Tuning a minibinder against a UPF0235 protein

The binder covers a patch of strands and loops on IPM54_15470, a UPF0235 protein from Polyangiaceae. The patch offers hydrophobic side chains, serines and charges of both signs, and our 71-residue minibinder meets it with its second and third helices. Every structure and binding change here is computed, not measured.

Target: MSQPPNSLPGEWDRLEVSERAGAVRFSVHVRPRSSRSAIIGVRDGSLDVALTSPPAEGAANDELRKLLARAFEVTRRDVNIIVGLASRSKLIEINGITPALVRELLSKAKR

Starting binder: MSEKEKEFAKKYGHLSADELFEVFRKIIHLMSEEEFQKLVKFLNSKSPSEKMKRDIIKIGLKYEKYLEEKQ

Mutations are always in the binder. Each mutant is built on and compared with the reference, the best design so far.

Can we order E33->R + F36->Y without losing binding? In helix 3, E33 lies against target R20 and forms a salt bridge with target R25, while F36 packs against target R25 and L91. Prediction: no, binding drops sharply. Y36 keeps that packing and hydrogen-bonds to target E93, but R33 brings positive charge near target R20, a plausible source of repulsion.

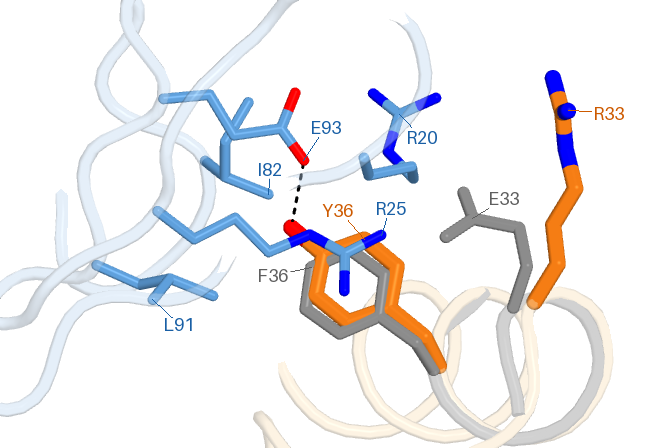
E33->R + F36->Y near target R20, R25, L91 and E93, with old side chains gray, new ones orange and target residues blue. Here and below, any dashes link polar atoms that lie close in one sampled model; the text follows the consensus of the predictions, so the two can differ.

With I28->V + E33->K, would the binder hold its target more tightly or less? I28, in helix 2, rests on target L91, and E33 faces the target's arginines. Prediction: much less tightly. No reliable bound arrangement emerges. Valine has less reach and lysine reverses the charge, so either could contribute.

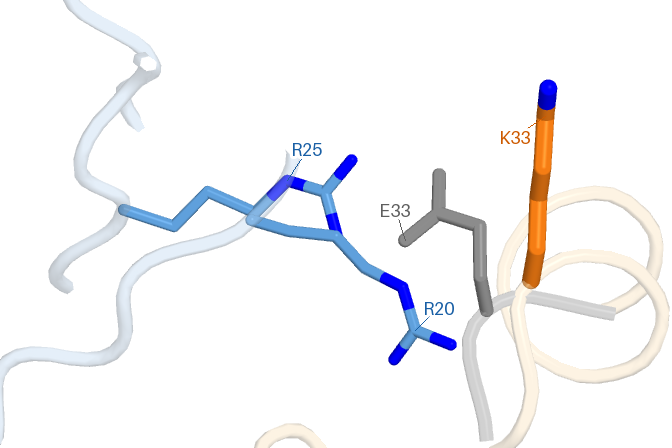
E33->K beside target R20 and R25.

Is E22->K + R25->Y a downgrade? In helix 2, E22 hydrogen-bonds to target S89, and binder R25 bonds to target S46 and to both the backbone and carboxylate of D44. Prediction: yes, a downgrade. K22 only grazes S89, and Y25 turns to target E16 and S27. Those contacts apparently cannot replace the original polar network.

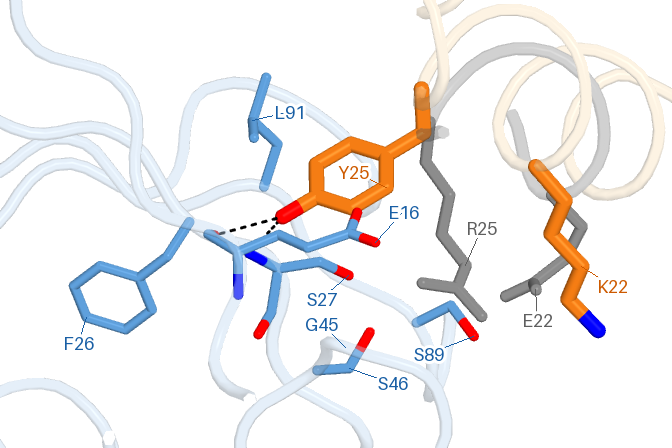
E22->K + R25->Y with target E16, S27, S46 and S89.

Will binding hold with I28->Q + L43->R? I28 touches target L91, and L43, in helix 3, touches target V83. Prediction: no, it falls steeply. The model finds no convincing complex, probably because polar side chains make poor partners for these hydrophobic residues.

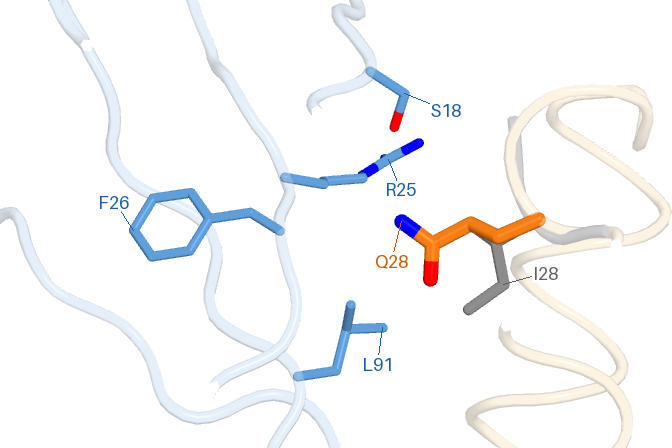
I28->Q laid onto the reference's pose, near target S18 and L91.

Does K26->R + K70->F help or hurt? K26, in helix 2, forms salt bridges with target E16 and D44 and bonds to the D44 backbone. K70, in helix 4, has no lasting target contact. Prediction: it helps, and this becomes the reference. R26 keeps the E16 bridge and backbone bond and packs against D44, though neither it nor binder R25 now bridges to D44. F70 stays off the interface. Arginine's broad, flat tip may suit this acidic spot, but the mutations are not tested separately.

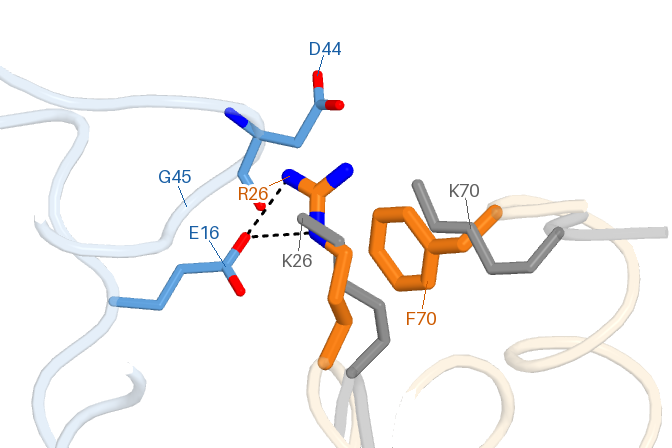
K26->R + K70->F, with target E16, D44 and G45.

Should we count R25->V + I28->L as a step down? Binder R25 bonds to target S46 and the D44 backbone, and I28 meets target L91. Prediction: yes, a large one. V25 sits against target S27 and G45, L28 only brushes S18 and L91, and binder F21 loses target V83. Valine's side chain cannot hydrogen-bond, and leucine's different branching may loosen the fit.

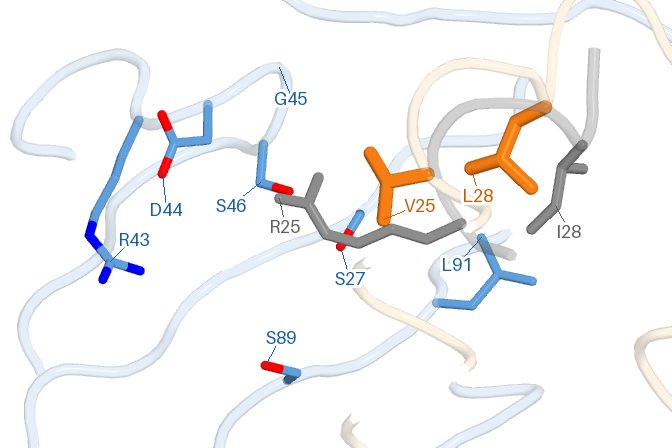
R25->V + I28->L with target S27, D44, G45, S46 and L91.

Is R26->Q + L43->P safe to order? R26 holds target E16 and D44, while L43 covers target V83. Prediction: no, expect a large loss. The binder has no dependable placement. Glutamine removes a charge, and proline may distort helix 3.

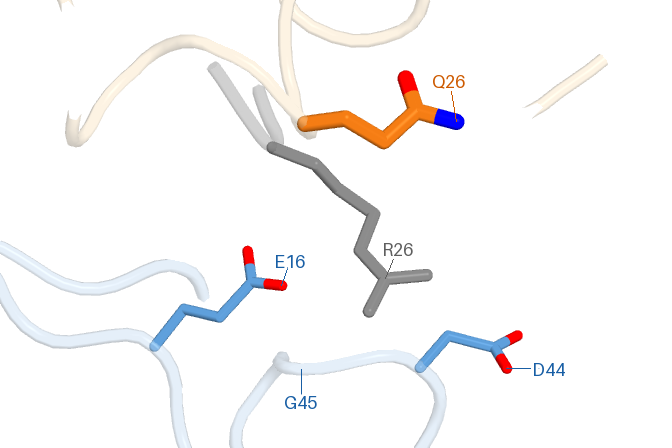
R26->Q beside target E16, D44 and G45.

Would F21->Y + R26->N strengthen binding or weaken it? F21, in helix 2, nestles among target V83, S89, K90 and L91, and R26 pairs with target E16. Prediction: weaken it greatly. Y21 gains a hydrogen bond to target S27 but loses K90, and N26 makes no persistent contact. Asparagine is probably too short, as well as uncharged.

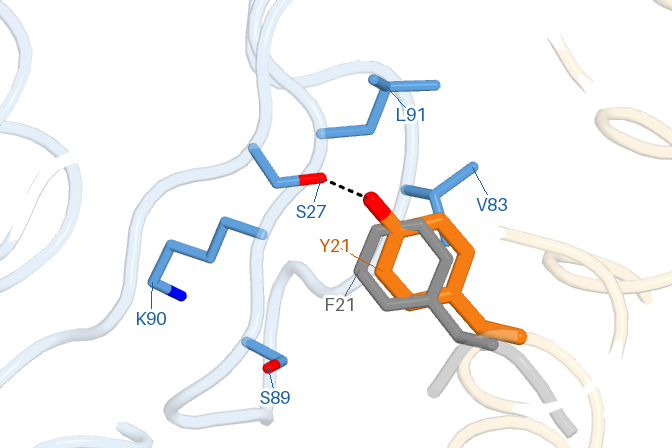
F21->Y among target S27, V83, S89, K90 and L91.

Does D18->L + N44->T fall below the reference? D18, in helix 2, hydrogen-bonds to target S87, and N44, in helix 3, to the backbone of target I82. Prediction: yes, it binds less well. L18 merely packs against S87, T44 scarcely reaches I82 and V83, and binder R25 loses target S46. The missing hydrogen bonds are a likely cost.

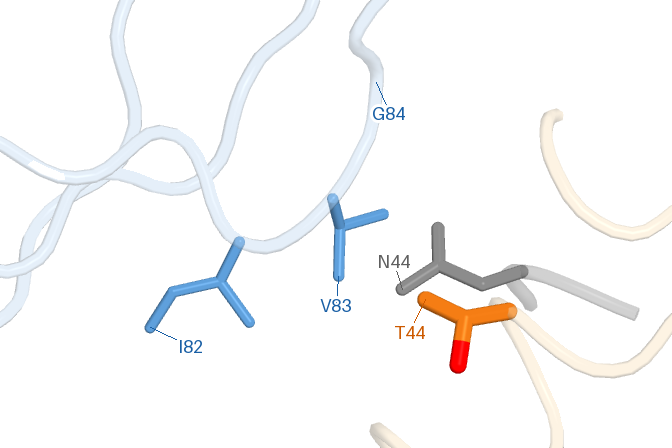
N44->T near target I82, V83 and G84.

Can we make E22->Q + F36->Q without sacrificing binding? E22 bonds to target S89, and F36 lies on target R25 and L91. Prediction: yes, binding should improve, so both mutations enter the reference. Q22 keeps the S89 bond, and Q36 hydrogen-bonds to target S18 and R25. Binder R26 and H29 now pack against target E16, while E33 loses its salt bridge. Glutamine may suit the polar surroundings of position 36, though the credit cannot be divided.

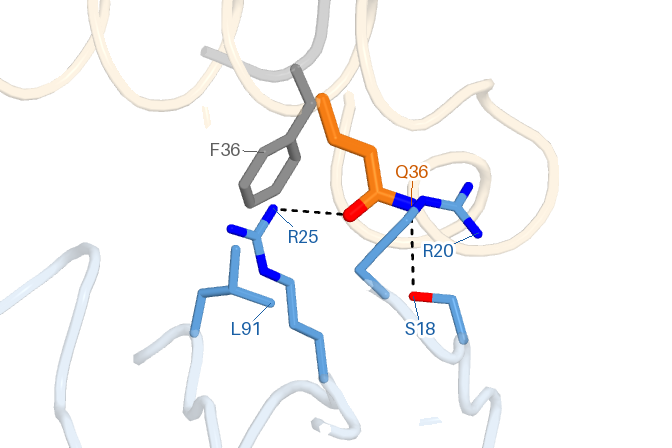
F36->Q with target S18, R20, R25 and L91.

Which way does F21->H + R25->Q move binding? F21 packs into the patch around target V83 and L91, and binder R25 bonds to target D44 and S46. Prediction: far downward. H21 bonds to target S27 but loses V83, Q25 keeps only the D44 backbone bond, and binder R26 trades its E16 bridge for one with D44. Weaker hydrophobic packing and shorter polar reach may both matter.

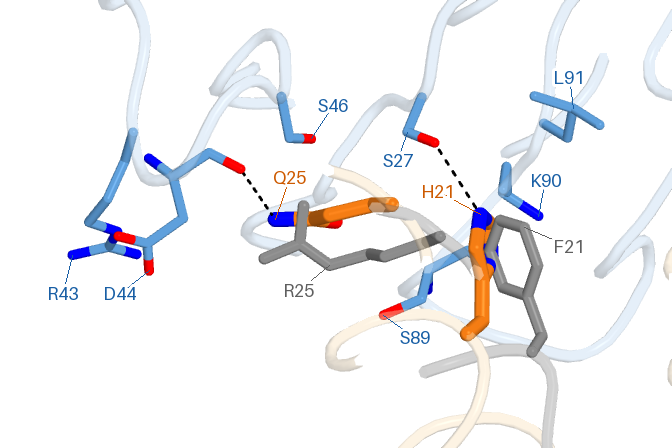
F21->H + R25->Q with target S27, D44, S46, S89 and L91.

Is D18->N + Q37->W a step backward? D18 now only skims target S87, and Q37, in helix 3, hardly meets target R25. Prediction: yes, a step backward. Both replacements stay just as marginal, so the contacts do not explain the loss.

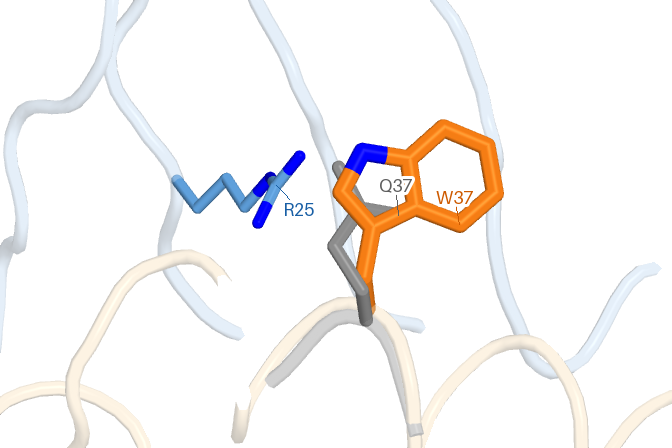
Q37->W near target R25.

Will binding survive F21->Y + R26->Y? F21 sits against target V83, S89, K90 and L91, and R26 against target E16 and D44. Prediction: no, it drops heavily. No trustworthy complex appears. Tyrosine adds a hydroxyl at 21 and removes the charge at 26, possibly upsetting both sites.

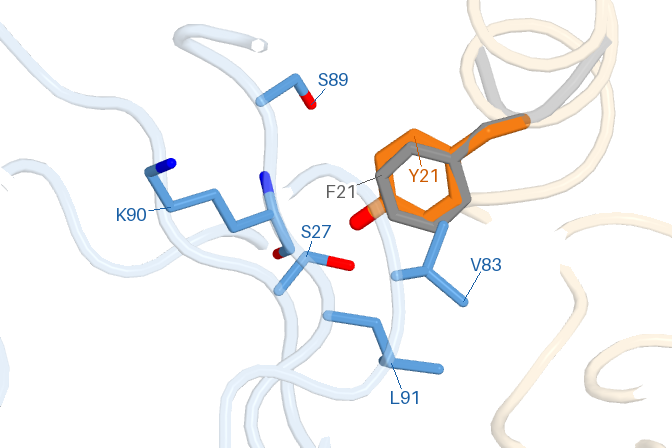
F21->Y laid onto the reference's pose, among target V83, S89, K90 and L91.

How would R26->A + M31->F fare against the reference? R26 engages target E16 and D44, whereas M31, in a loop, has no regular partner on the target. Prediction: far worse. The binder's position becomes uncertain. Alanine can supply neither arginine's charge nor its reach, although F31 could also contribute.

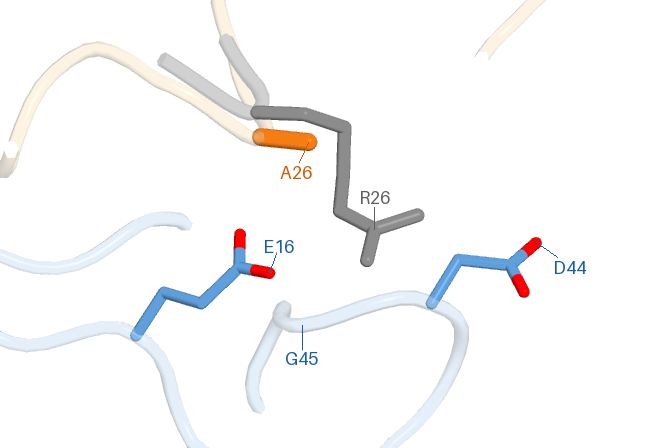
R26->A laid onto the reference's pose, beside target E16, D44 and G45.

Should R26->K + H29->K rank below the reference? R26 bridges to target E16 and bonds to the D44 backbone, while H29, in helix 2, leans on E16. Prediction: yes, far below. K29 bridges to E16, and K26 and binder R25 bridge to D44, but position 26 loses its backbone bond. Extra salt bridges do not guarantee a gain, and geometry may matter more than charge alone.

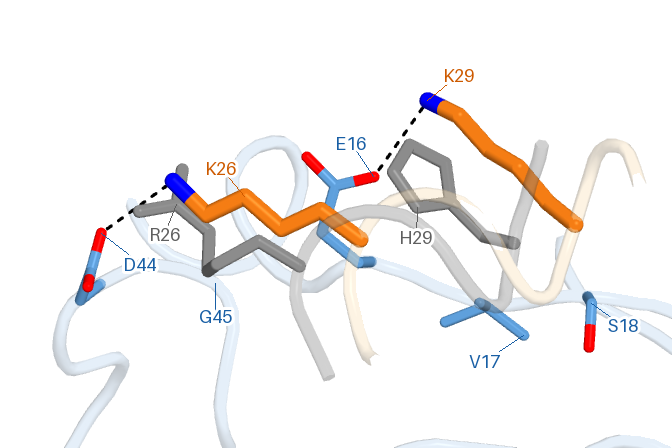
R26->K + H29->K with target E16, D44 and G45.

Can we order S32->R + Q36->T and keep our binding? S32, in a loop, makes no steady contact, and Q36 bonds to target S18 and R25. Prediction: no, binding likely drops. R32 finds no partner and T36 just grazes target R25, although binder E33 regains its salt bridge. Threonine seems too short to make glutamine's bonds.

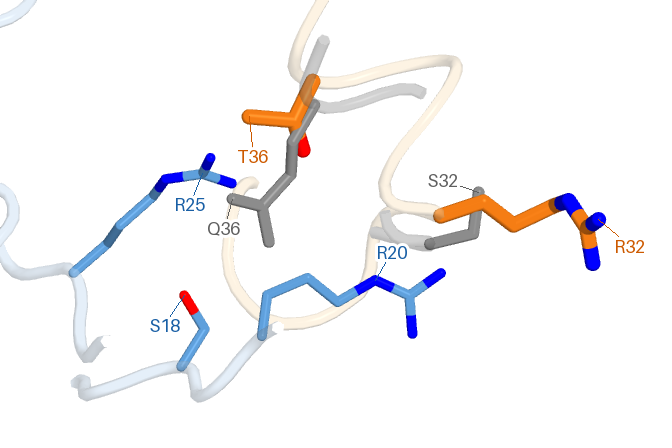
S32->R + Q36->T with target S18, R20 and R25.

Does S32->Q + Q36->W raise or lower binding? Again, S32 is free of the target and Q36 bonds to target S18 and R25. Prediction: it lowers it greatly. Q32 stays free, and W36 packs against target R25, I82 and L91. Binder E33 recovers its bridge, but H29 loses target E16. Added bulk apparently does not repay the lost hydrogen bonds.

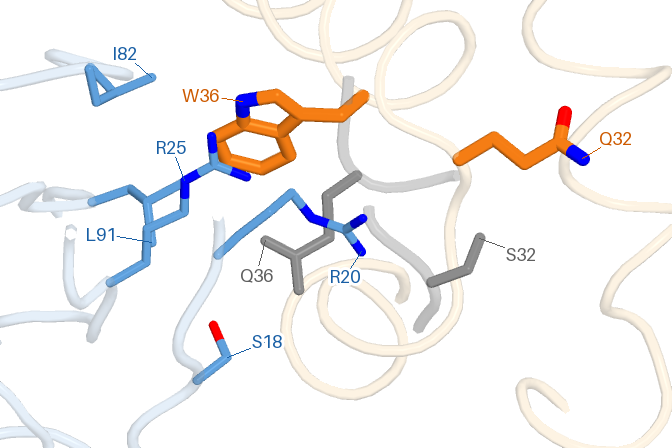
S32->Q + Q36->W with target S18, R20, R25, I82 and L91.

The best design overall carries E22->Q + K26->R + F36->Q + K70->F. It is predicted to bind better than the start, with a confidently modelled interface.

Final binder: MSEKEKEFAKKYGHLSADELFQVFRRIIHLMSEEEQQKLVKFLNSKSPSEKMKRDIIKIGLKYEKYLEEFQ

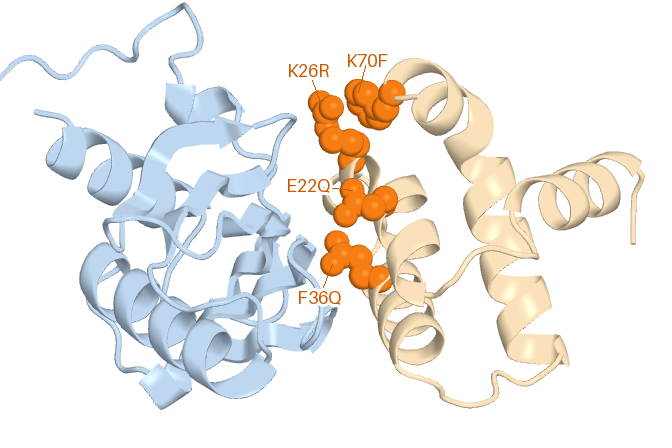
The whole final complex, with the target pale blue, the binder pale orange and side chains that differ from the start as orange spheres.

So what does this target want? Mutations came in pairs, so lessons about single positions are inferences. The predictions favor hydrophobic cover for target V83 and L91, supplied by binder F21, I28, V40 and L43. They favor arginines at binder 25 and 26, reaching target E16, D44 and S46, with H29 beside E16. Neutral amides serve the polar partners: binder Q22 for target S89, Q36 for target S18 and R25, and N44 for the target I82 backbone.

The predictions argue against positive charge at binder 33, where glutamate lies next to target R20, and against more polar replacements at 21, 28 or 43. They also discourage replacing either arginine, or swapping Q36 for something short or bulky.